Q: How does a small helical protein grip a surface that mixes charged side chains, exposed loop backbone and nonpolar patches? The target is a bacterial sugar phosphate isomerase/epimerase, possibly just one domain of it, and the design is a 67-residue minibinder.

Target sequence: MATLPHPPAFGAHIFLWVERWRDDDAPRLLDRARGLGLSALEIAVGDDMTIDAPALRRRAEEAGVEIVLSPGGAWPADCDISADDPAHREKGVAWHARWIRAAGECGAVAYTGAIYGHPGTVLRRRPPADELPRTAENLRRLAGEAARAGLVLALEPMSRFRTHLVNTPEQAMRLIGMADHPALRVLFDTYHMMTEVRDFAAAARTLAPRLWGLHASESDRGVPGGGLVPWDALFRALAGAGMPPYVILECYNTALGNFALRRGLFRDLCPDGDDFVRHGLEFLRRHITGAGRQKSGSSPTSGGRKRLLRKLKRQ

Starting binder: MSAKAREFLFLVDYAVAAWDRGQITDYFYDVAGRAFDLYLELKPVTTNPKVLKNIERFEELIKKIKA

A model of the two together, with the target as the first chain:
Amino acid sequence: MATLPHPPAFGAHIFLWVERWRDDDAPRLLDRARGLGLSALEIAVGDDMTIDAPALRRRAEEAGVEIVLSPGGAWPADCDISADDPAHREKGVAWHARWIRAAGECGAVAYTGAIYGHPGTVLRRRPPADELPRTAENLRRLAGEAARAGLVLALEPMSRFRTHLVNTPEQAMRLIGMADHPALRVLFDTYHMMTEVRDFAAAARTLAPRLWGLHASESDRGVPGGGLVPWDALFRALAGAGMPPYVILECYNTALGNFALRRGLFRDLCPDGDDFVRHGLEFLRRHITGAGRQKSGSSPTSGGRKRLLRKLKRQ
Amino acid sequence: MSAKAREFLFLVDYAVAAWDRGQITDYFYDVAGRAFDLYLELKPVTTNPKVLKNIERFEELIKKIKA
């Protein structure tokens, strides 16, 4: 196989260290992420916190760390763009639009998650005929907000235990097709897909036209490697179909207590966020990029400008 | 509007905003490169006002990148 032309940016979710973002944590967590070889940090947002967006932008730029925002803090259940109640759908659109604007102000590259619904709300009934169409319309509205903010919306299919609405790659691509907006992308979560697909390689190929990133965790939601996730098949398929620009480690630090337990972490899968990243990156780099060719910690701009300028010159 | 035109509009919106934010990464340059491919395809044939506006925006961005 020929050398991959562009490795992904590696990131991590703040839940490896903290339950809730605080602006006072920014210097420590951004410097920590950079020191561990990460170039992106995913920050959970919600009603239980605020972000000083200009300050976060400046600090992230200084650290050389890109920001991703996702709803993961206090996200009201009636802020659900798919809900039966149209007032809840409108509240959901407004709620996500607020955070998409904040993402733009802090220089984030994406807003990600189960934005199509509300994770944890699982309606166990025959879906109404209009459920997907009304969801798609609201996603189109939010995608417009994202485009004006310079962001992608990366939708995350989740297990049947977290949502009834979008579980599989095919459902995600159908919903994106209905919404018909180029800002809509997909985040492939390797843990959530364990119960939803039979073939990770085929799933990757199905998602490839819109694939923005991976949430990379093992089949038990622990550090990648040694479990049931078919990493070799997945990355071989992605090498052929296109590696997504982002690969983000995700787990929940056991020190988060009830927060981690509510996510099913009854075993100690992440006792130390730094070790999780060290072992996870070692595994991912080995399986995605060749040994000795790794430019860990290098600026995201180290080769990109030269590649673009050569392309412009040839044309 | 064609799928290629829709993609071009998104890529230009993204790249201009990312440039203005100072978020200039290898991903940014890959996006600009893809936008350039679509620009070459669209510019000779398009009459769509939104596409024409974004061709102008993209040309301004390229000038900034070259400087």

A: Each kind of surface needs its own partner: opposite charges, hydrogen-bonding groups to replace displaced water, and nonpolar side chains that fit. All the structures and outcomes here are computed predictions, and none is an experimental measurement.

In the starting model, binder helix 1 lies against target loops around Val152 and Pro182. Helices 2 and 3 meet the target helix carrying Leu308 and Leu312.

Q: What does Y29V do?

A: Predicted affinity falls. In helix 2, the binder's Tyr29 rests against target Thr301, Gly304, Arg305 and Leu308. The valine mutant cannot be placed reliably, so its contacts are unknown, but a short, branched side chain probably cannot cover the surface that the ring does. The starting binder remains the parent sequence, the one on which new substitutions are made.

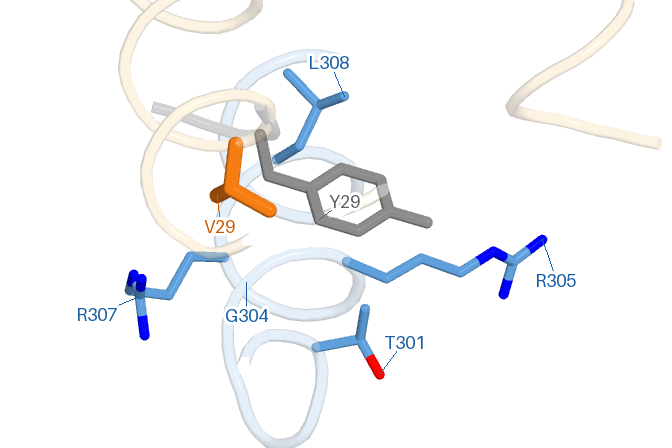
Y29V, laid onto the earlier pose, with the old side chain gray, the new one orange and target residues, including Thr301, Arg305 and Leu308, blue. Only one of the repeated predictions is pictured each time, with dashes for its possible hydrogen bonds; the description keeps to bonds found in a majority of the models.

Q: And A17L, in helix 1?

A: Predicted binding is about the same. The binder's Ala17 only grazes target Gly150. With leucine the binder shifts its position, yet the larger side chain finds no lasting partner. Ala17 stays.

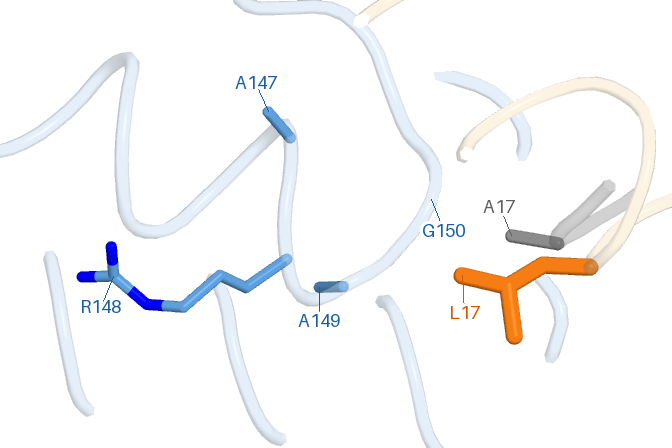
A17L beside target Ala147, Arg148, Ala149 and Gly150.

Q: How does R6K + F36N fare?

A: Predicted affinity is essentially unchanged. In the parent sequence, Arg6 forms a salt bridge with target Asp180 and leans on Pro182, while the binder's Phe36 lies against target Lys311, Leu312 and Gln315. The mutant's placement is too uncertain to show what replaces these contacts. Neither substitution is kept.

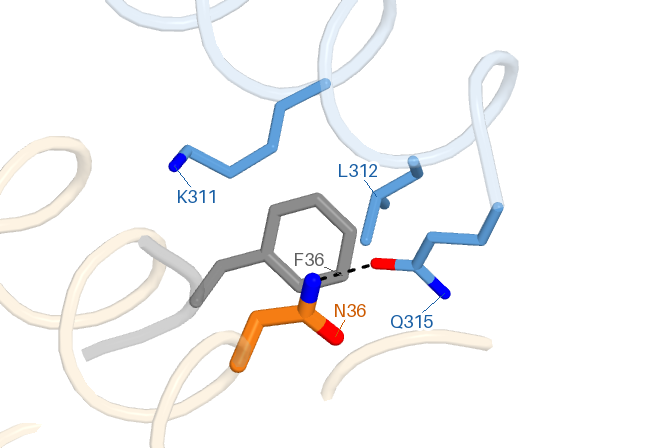
F36N with target Lys311, Leu312 and Gln315.

Q: What about R34D, in helix 2?

A: Predicted affinity rises sharply. Arg34 has no consistent contact with the target, and Asp34 merely brushes target Lys311. The gains appear in helix 1, where the binder's Glu7 now forms salt bridges with target Arg185 and Arg210, and its Tyr14 hydrogen-bonds to the backbone of target Val109.

The site carries many positive charges, so swapping a positive side chain for a negative one may ease repulsion and let the whole binder settle in. This mutant becomes the parent sequence.

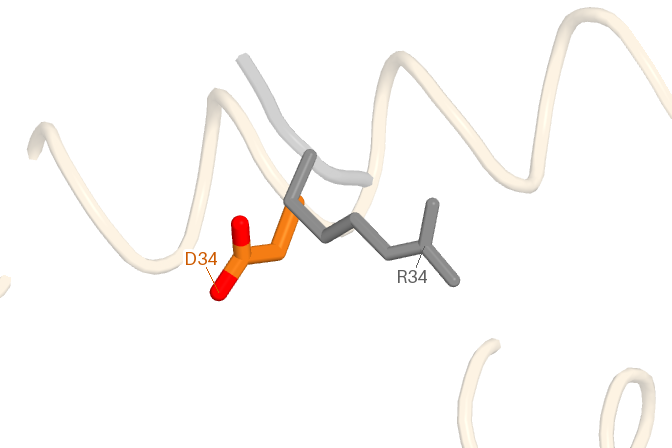
R34D, with no target residue near enough to be drawn.

Q: With Asp34 in place, what comes of R6K + A18M?

A: The pair is predicted to stabilize the complex. Lys6 keeps the salt bridge that arginine makes with target Asp180, and neither alanine nor methionine at binder position 18 touches the target steadily. Elsewhere, the binder's Gln23 gains a hydrogen bond to the backbone of target Gly107, while its Ala32 loses contact with target Leu308. This mutant alone cannot show which substitution helps. Both are carried forward.

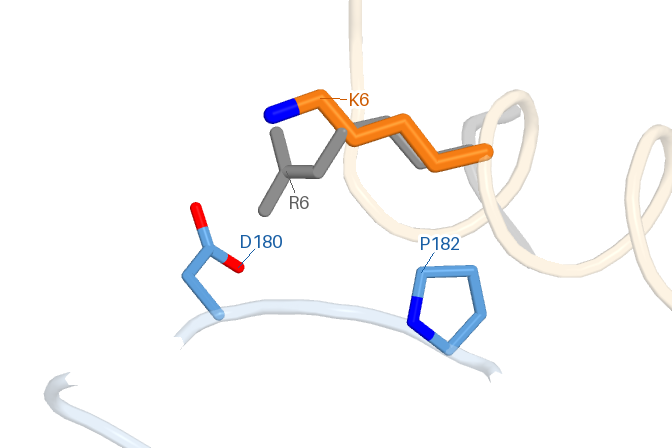
R6K next to target Asp180 and Pro182.

Q: What happens with K6R, which puts the arginine back?

A: Predicted affinity increases, and this becomes the parent sequence. Both residues pair with target Asp180, so the contacts do not explain the preference, though arginine's broad guanidinium group may meet the carboxylate more favorably.

The binder now differs from the R34D mutant only by A18M, so Met18 earns the credit for the gain over that design. It presumably acts indirectly, perhaps through packing within the binder.

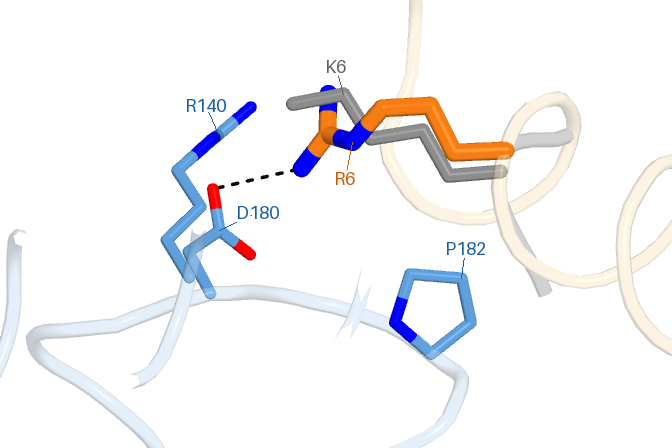
K6R with target Arg140, Asp180 and Pro182.

Q: What does F36N do by itself on this parent sequence?

A: It leaves predicted binding about level. Phe36 lies against target Lys311, Leu312 and Gln315, whereas Asn36 keeps the Leu312 contact and hydrogen-bonds to Gln315. The binder's Arg6 also gains a hydrogen bond to the backbone of target Asp180. The polar gains may roughly offset the lost packing. The parent sequence is unchanged.

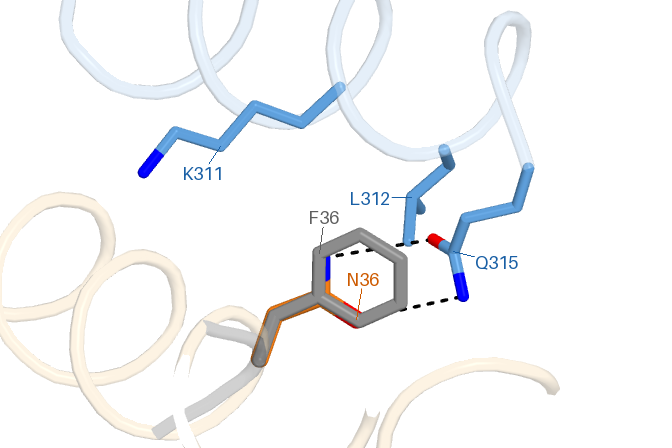
F36N beside target Lys311, Leu312 and Gln315.

Q: And R21Y, in helix 1?

A: Predicted binding is much weaker. Both side chains lie against target Arg57 and Gly107, but Arg21 hydrogen-bonds to the target backbone at Gly150, while tyrosine does so at Gly104. The binder's Glu7 also loses its salt bridge to target Arg210, although its Arg6 gains the backbone bond to target Asp180.

Apparently one backbone hydrogen bond cannot stand in for another. Arginine's link to Gly150 may help hold helix 1 where its other contacts work best. Arg21 is retained.

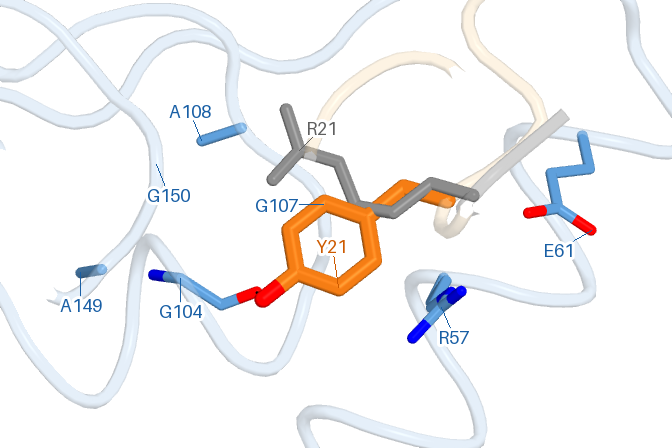
R21Y among target Arg57, Gly104, Gly107 and Gly150.

Q: What is the effect of Y14W?

A: Predicted affinity falls steeply. The binder's Tyr14 does two jobs, packing against target Gly150, Leu151 and Val152 and hydrogen-bonding to the backbone of Val109. No dependable arrangement emerges for the mutant. Tryptophan is bulkier and lacks the hydroxyl, so it probably cannot do both jobs in the same space. Tyr14 stays.

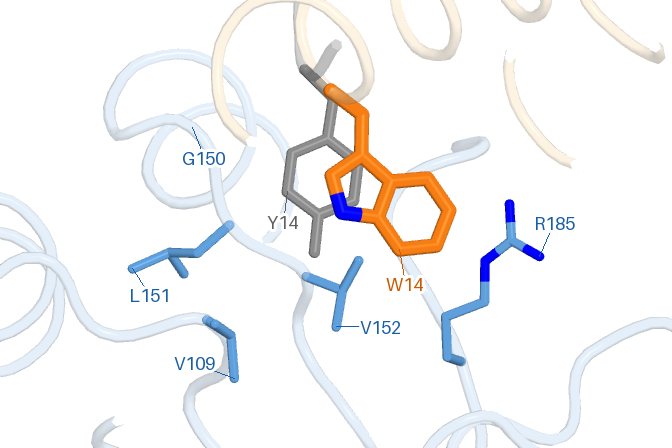
Y14W with target Val109, Gly150, Leu151 and Val152.

Q: How about I55F, in helix 3?

A: There is no appreciable change in predicted affinity. Neither isoleucine nor phenylalanine makes sustained contact with the target, which fits a position outside the interface. The substitution is not adopted.

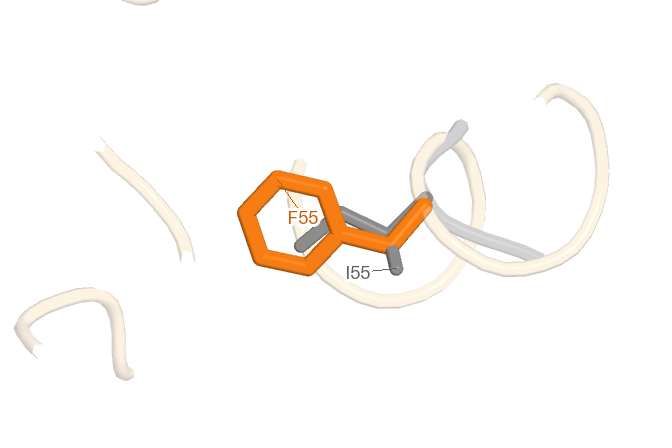
I55F, with no target residue close enough to show.

Q: What does D20I + Y27F give?

A: The pair is predicted to destabilize the complex greatly. The binder's Asp20 is only just in contact with target Arg57, and Ile20 has no regular partner. The binder's Tyr27 sits against target Trp212, Pro245 and Tyr246, and Phe27 keeps the latter two but loses Trp212.

The cost could come from removing a negative charge near an arginine, from poorer aromatic packing, or from both. The two effects cannot be separated here, and neither substitution is kept.

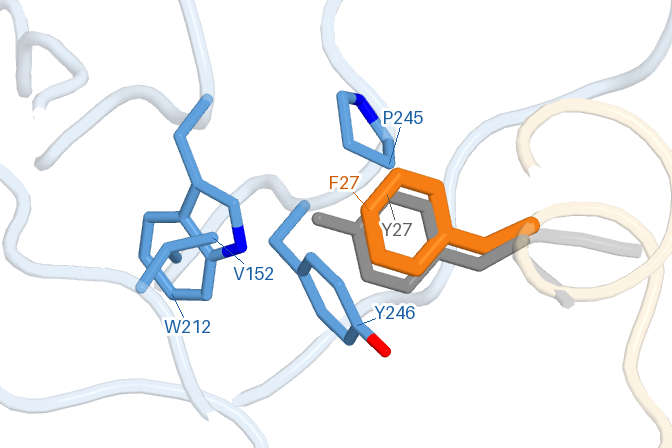
Y27F near target Val152, Trp212, Pro245 and Tyr246.

Q: And E7Y?

A: Predicted affinity is far lower. The binder's Glu7 touches target Pro182 and forms salt bridges with Arg185 and Arg210. Tyrosine still touches Pro182 and hydrogen-bonds to Arg185, but both salt bridges disappear. The backbone of the binder's Lys66 also loses its hydrogen bond to target Arg305. A neutral hydroxyl seems a poor replacement for a carboxylate facing two arginines, and Glu7 remains.

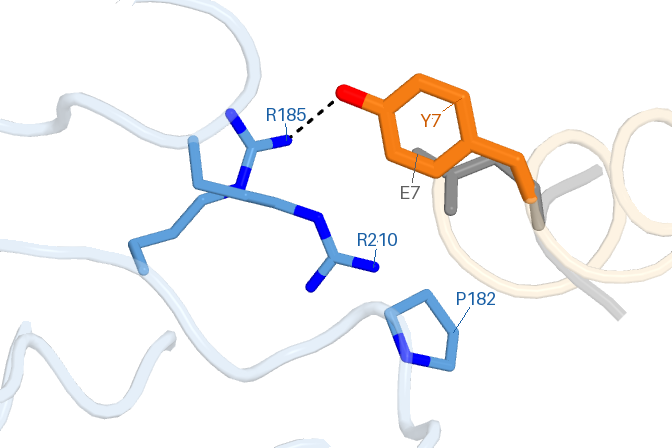
E7Y with target Pro182, Arg185 and Arg210.

Q: What follows from I62V?

A: Predicted binding holds about steady. In helix 3, the binder's Ile62 rests on target Leu312, which the shorter valine scarcely reaches. That contact therefore seems to contribute little. The parent sequence keeps isoleucine.

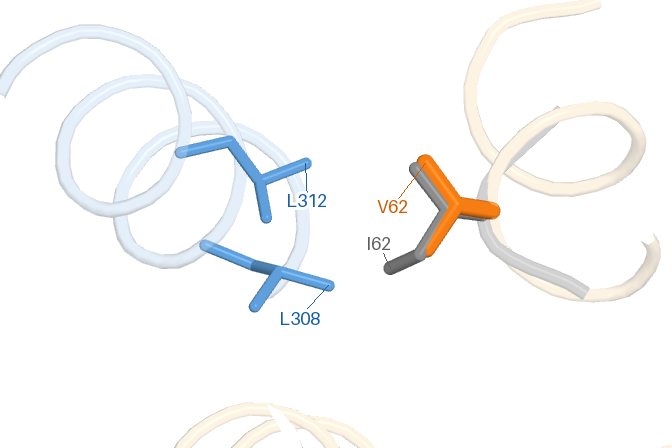
I62V beside target Leu308 and Leu312.

Q: How does the binder fare with F36N + R57K?

A: Predicted binding is stronger, and both substitutions enter the parent sequence. Asn36 again trades phenylalanine's broader packing for contact with target Leu312 and a hydrogen bond to Gln315, and the binder's Arg6 gains its bond to the backbone of target Asp180. Binder position 57, in helix 3, has no stable target contact as either arginine or lysine.

Since F36N alone is neutral on the same parent sequence, R57K appears to make the difference, at least alongside Asn36. The contacts do not reveal why.

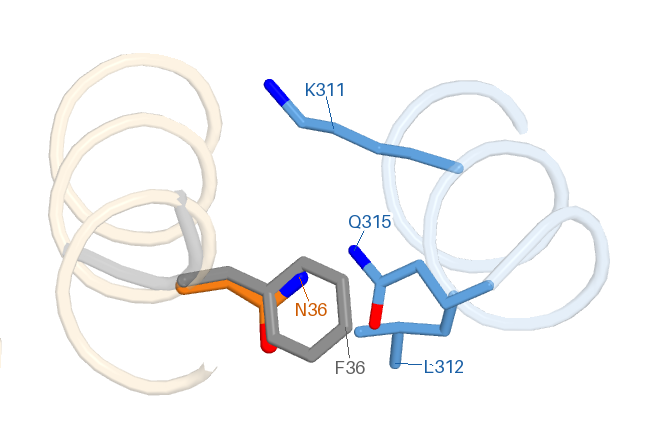
F36N facing target Lys311, Leu312 and Gln315.

Q: What about R21T + N36L?

A: Predicted affinity decreases by a wide margin. Thr21 still touches target Arg57 but loses arginine's contact with Gly107 and its hydrogen bond to the Gly150 backbone. Leu36 lies against target Lys311 and Leu312, giving up the bond to Gln315, and the binder's Ala32 regains contact with target Leu308.

Threonine's short reach is the likelier cause, because position 21 also responds badly to tyrosine, while position 36 accepts both phenylalanine and asparagine. Neither substitution is examined alone, however, and neither is carried forward.

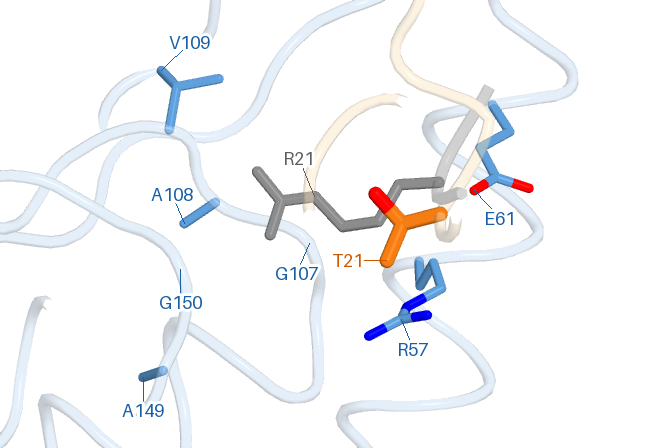
R21T among target Arg57, Gly107, Val109 and Gly150.

Q: Which design comes out best overall?

A: The one carrying A18M + R34D + F36N + R57K. Its predicted affinity is far higher than the starting binder's, and its interface is modelled with confidence.

Its sequence is: MSAKAREFLFLVDYAVAMWDRGQITDYFYDVAGDANDLYLELKPVTTNPKVLKNIEKFEELIKKIKA

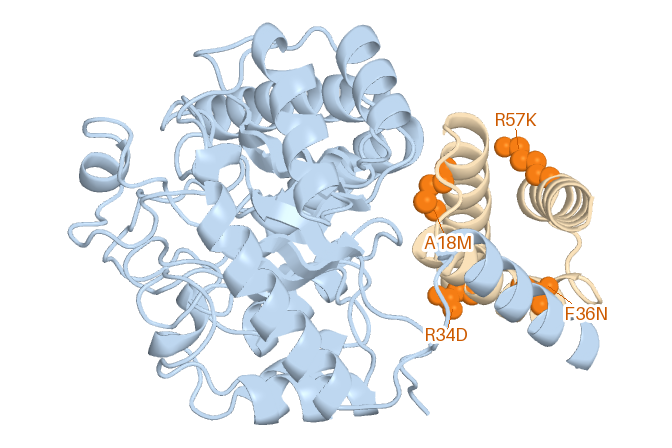
The whole final complex, with the target pale blue, the binder pale orange and the side chains that differ from the start as orange spheres.

Q: So what does this target want from a binder?

A: The predictions favor a helix 1 closely matched to the target's polar groups. That means a carboxylate at position 7 for target Arg185 and Arg210, a tyrosine at 14 that both packs and bonds to the Val109 backbone, and an arginine at 21 that reaches the Gly150 backbone. At position 6, arginine is preferred to lysine opposite target Asp180. The binder's Phe10 covers a nonpolar patch around target Val152 and Pro182, though no mutant probes it.

In helix 2, they favor tyrosine over valine at 29, against the target helix, and aspartate over arginine at 34. Keeping the binder's Asp20 and Tyr27 is prudent, since replacing them together is costly. Positions 36, 55 and 62 allow some variation, while Met18 and Lys57 appear to help without steady target contact.

The changes to avoid are removing the charge that pairs with the target's arginines, shortening side chains that span its surface, and assuming that one aromatic residue can replace another.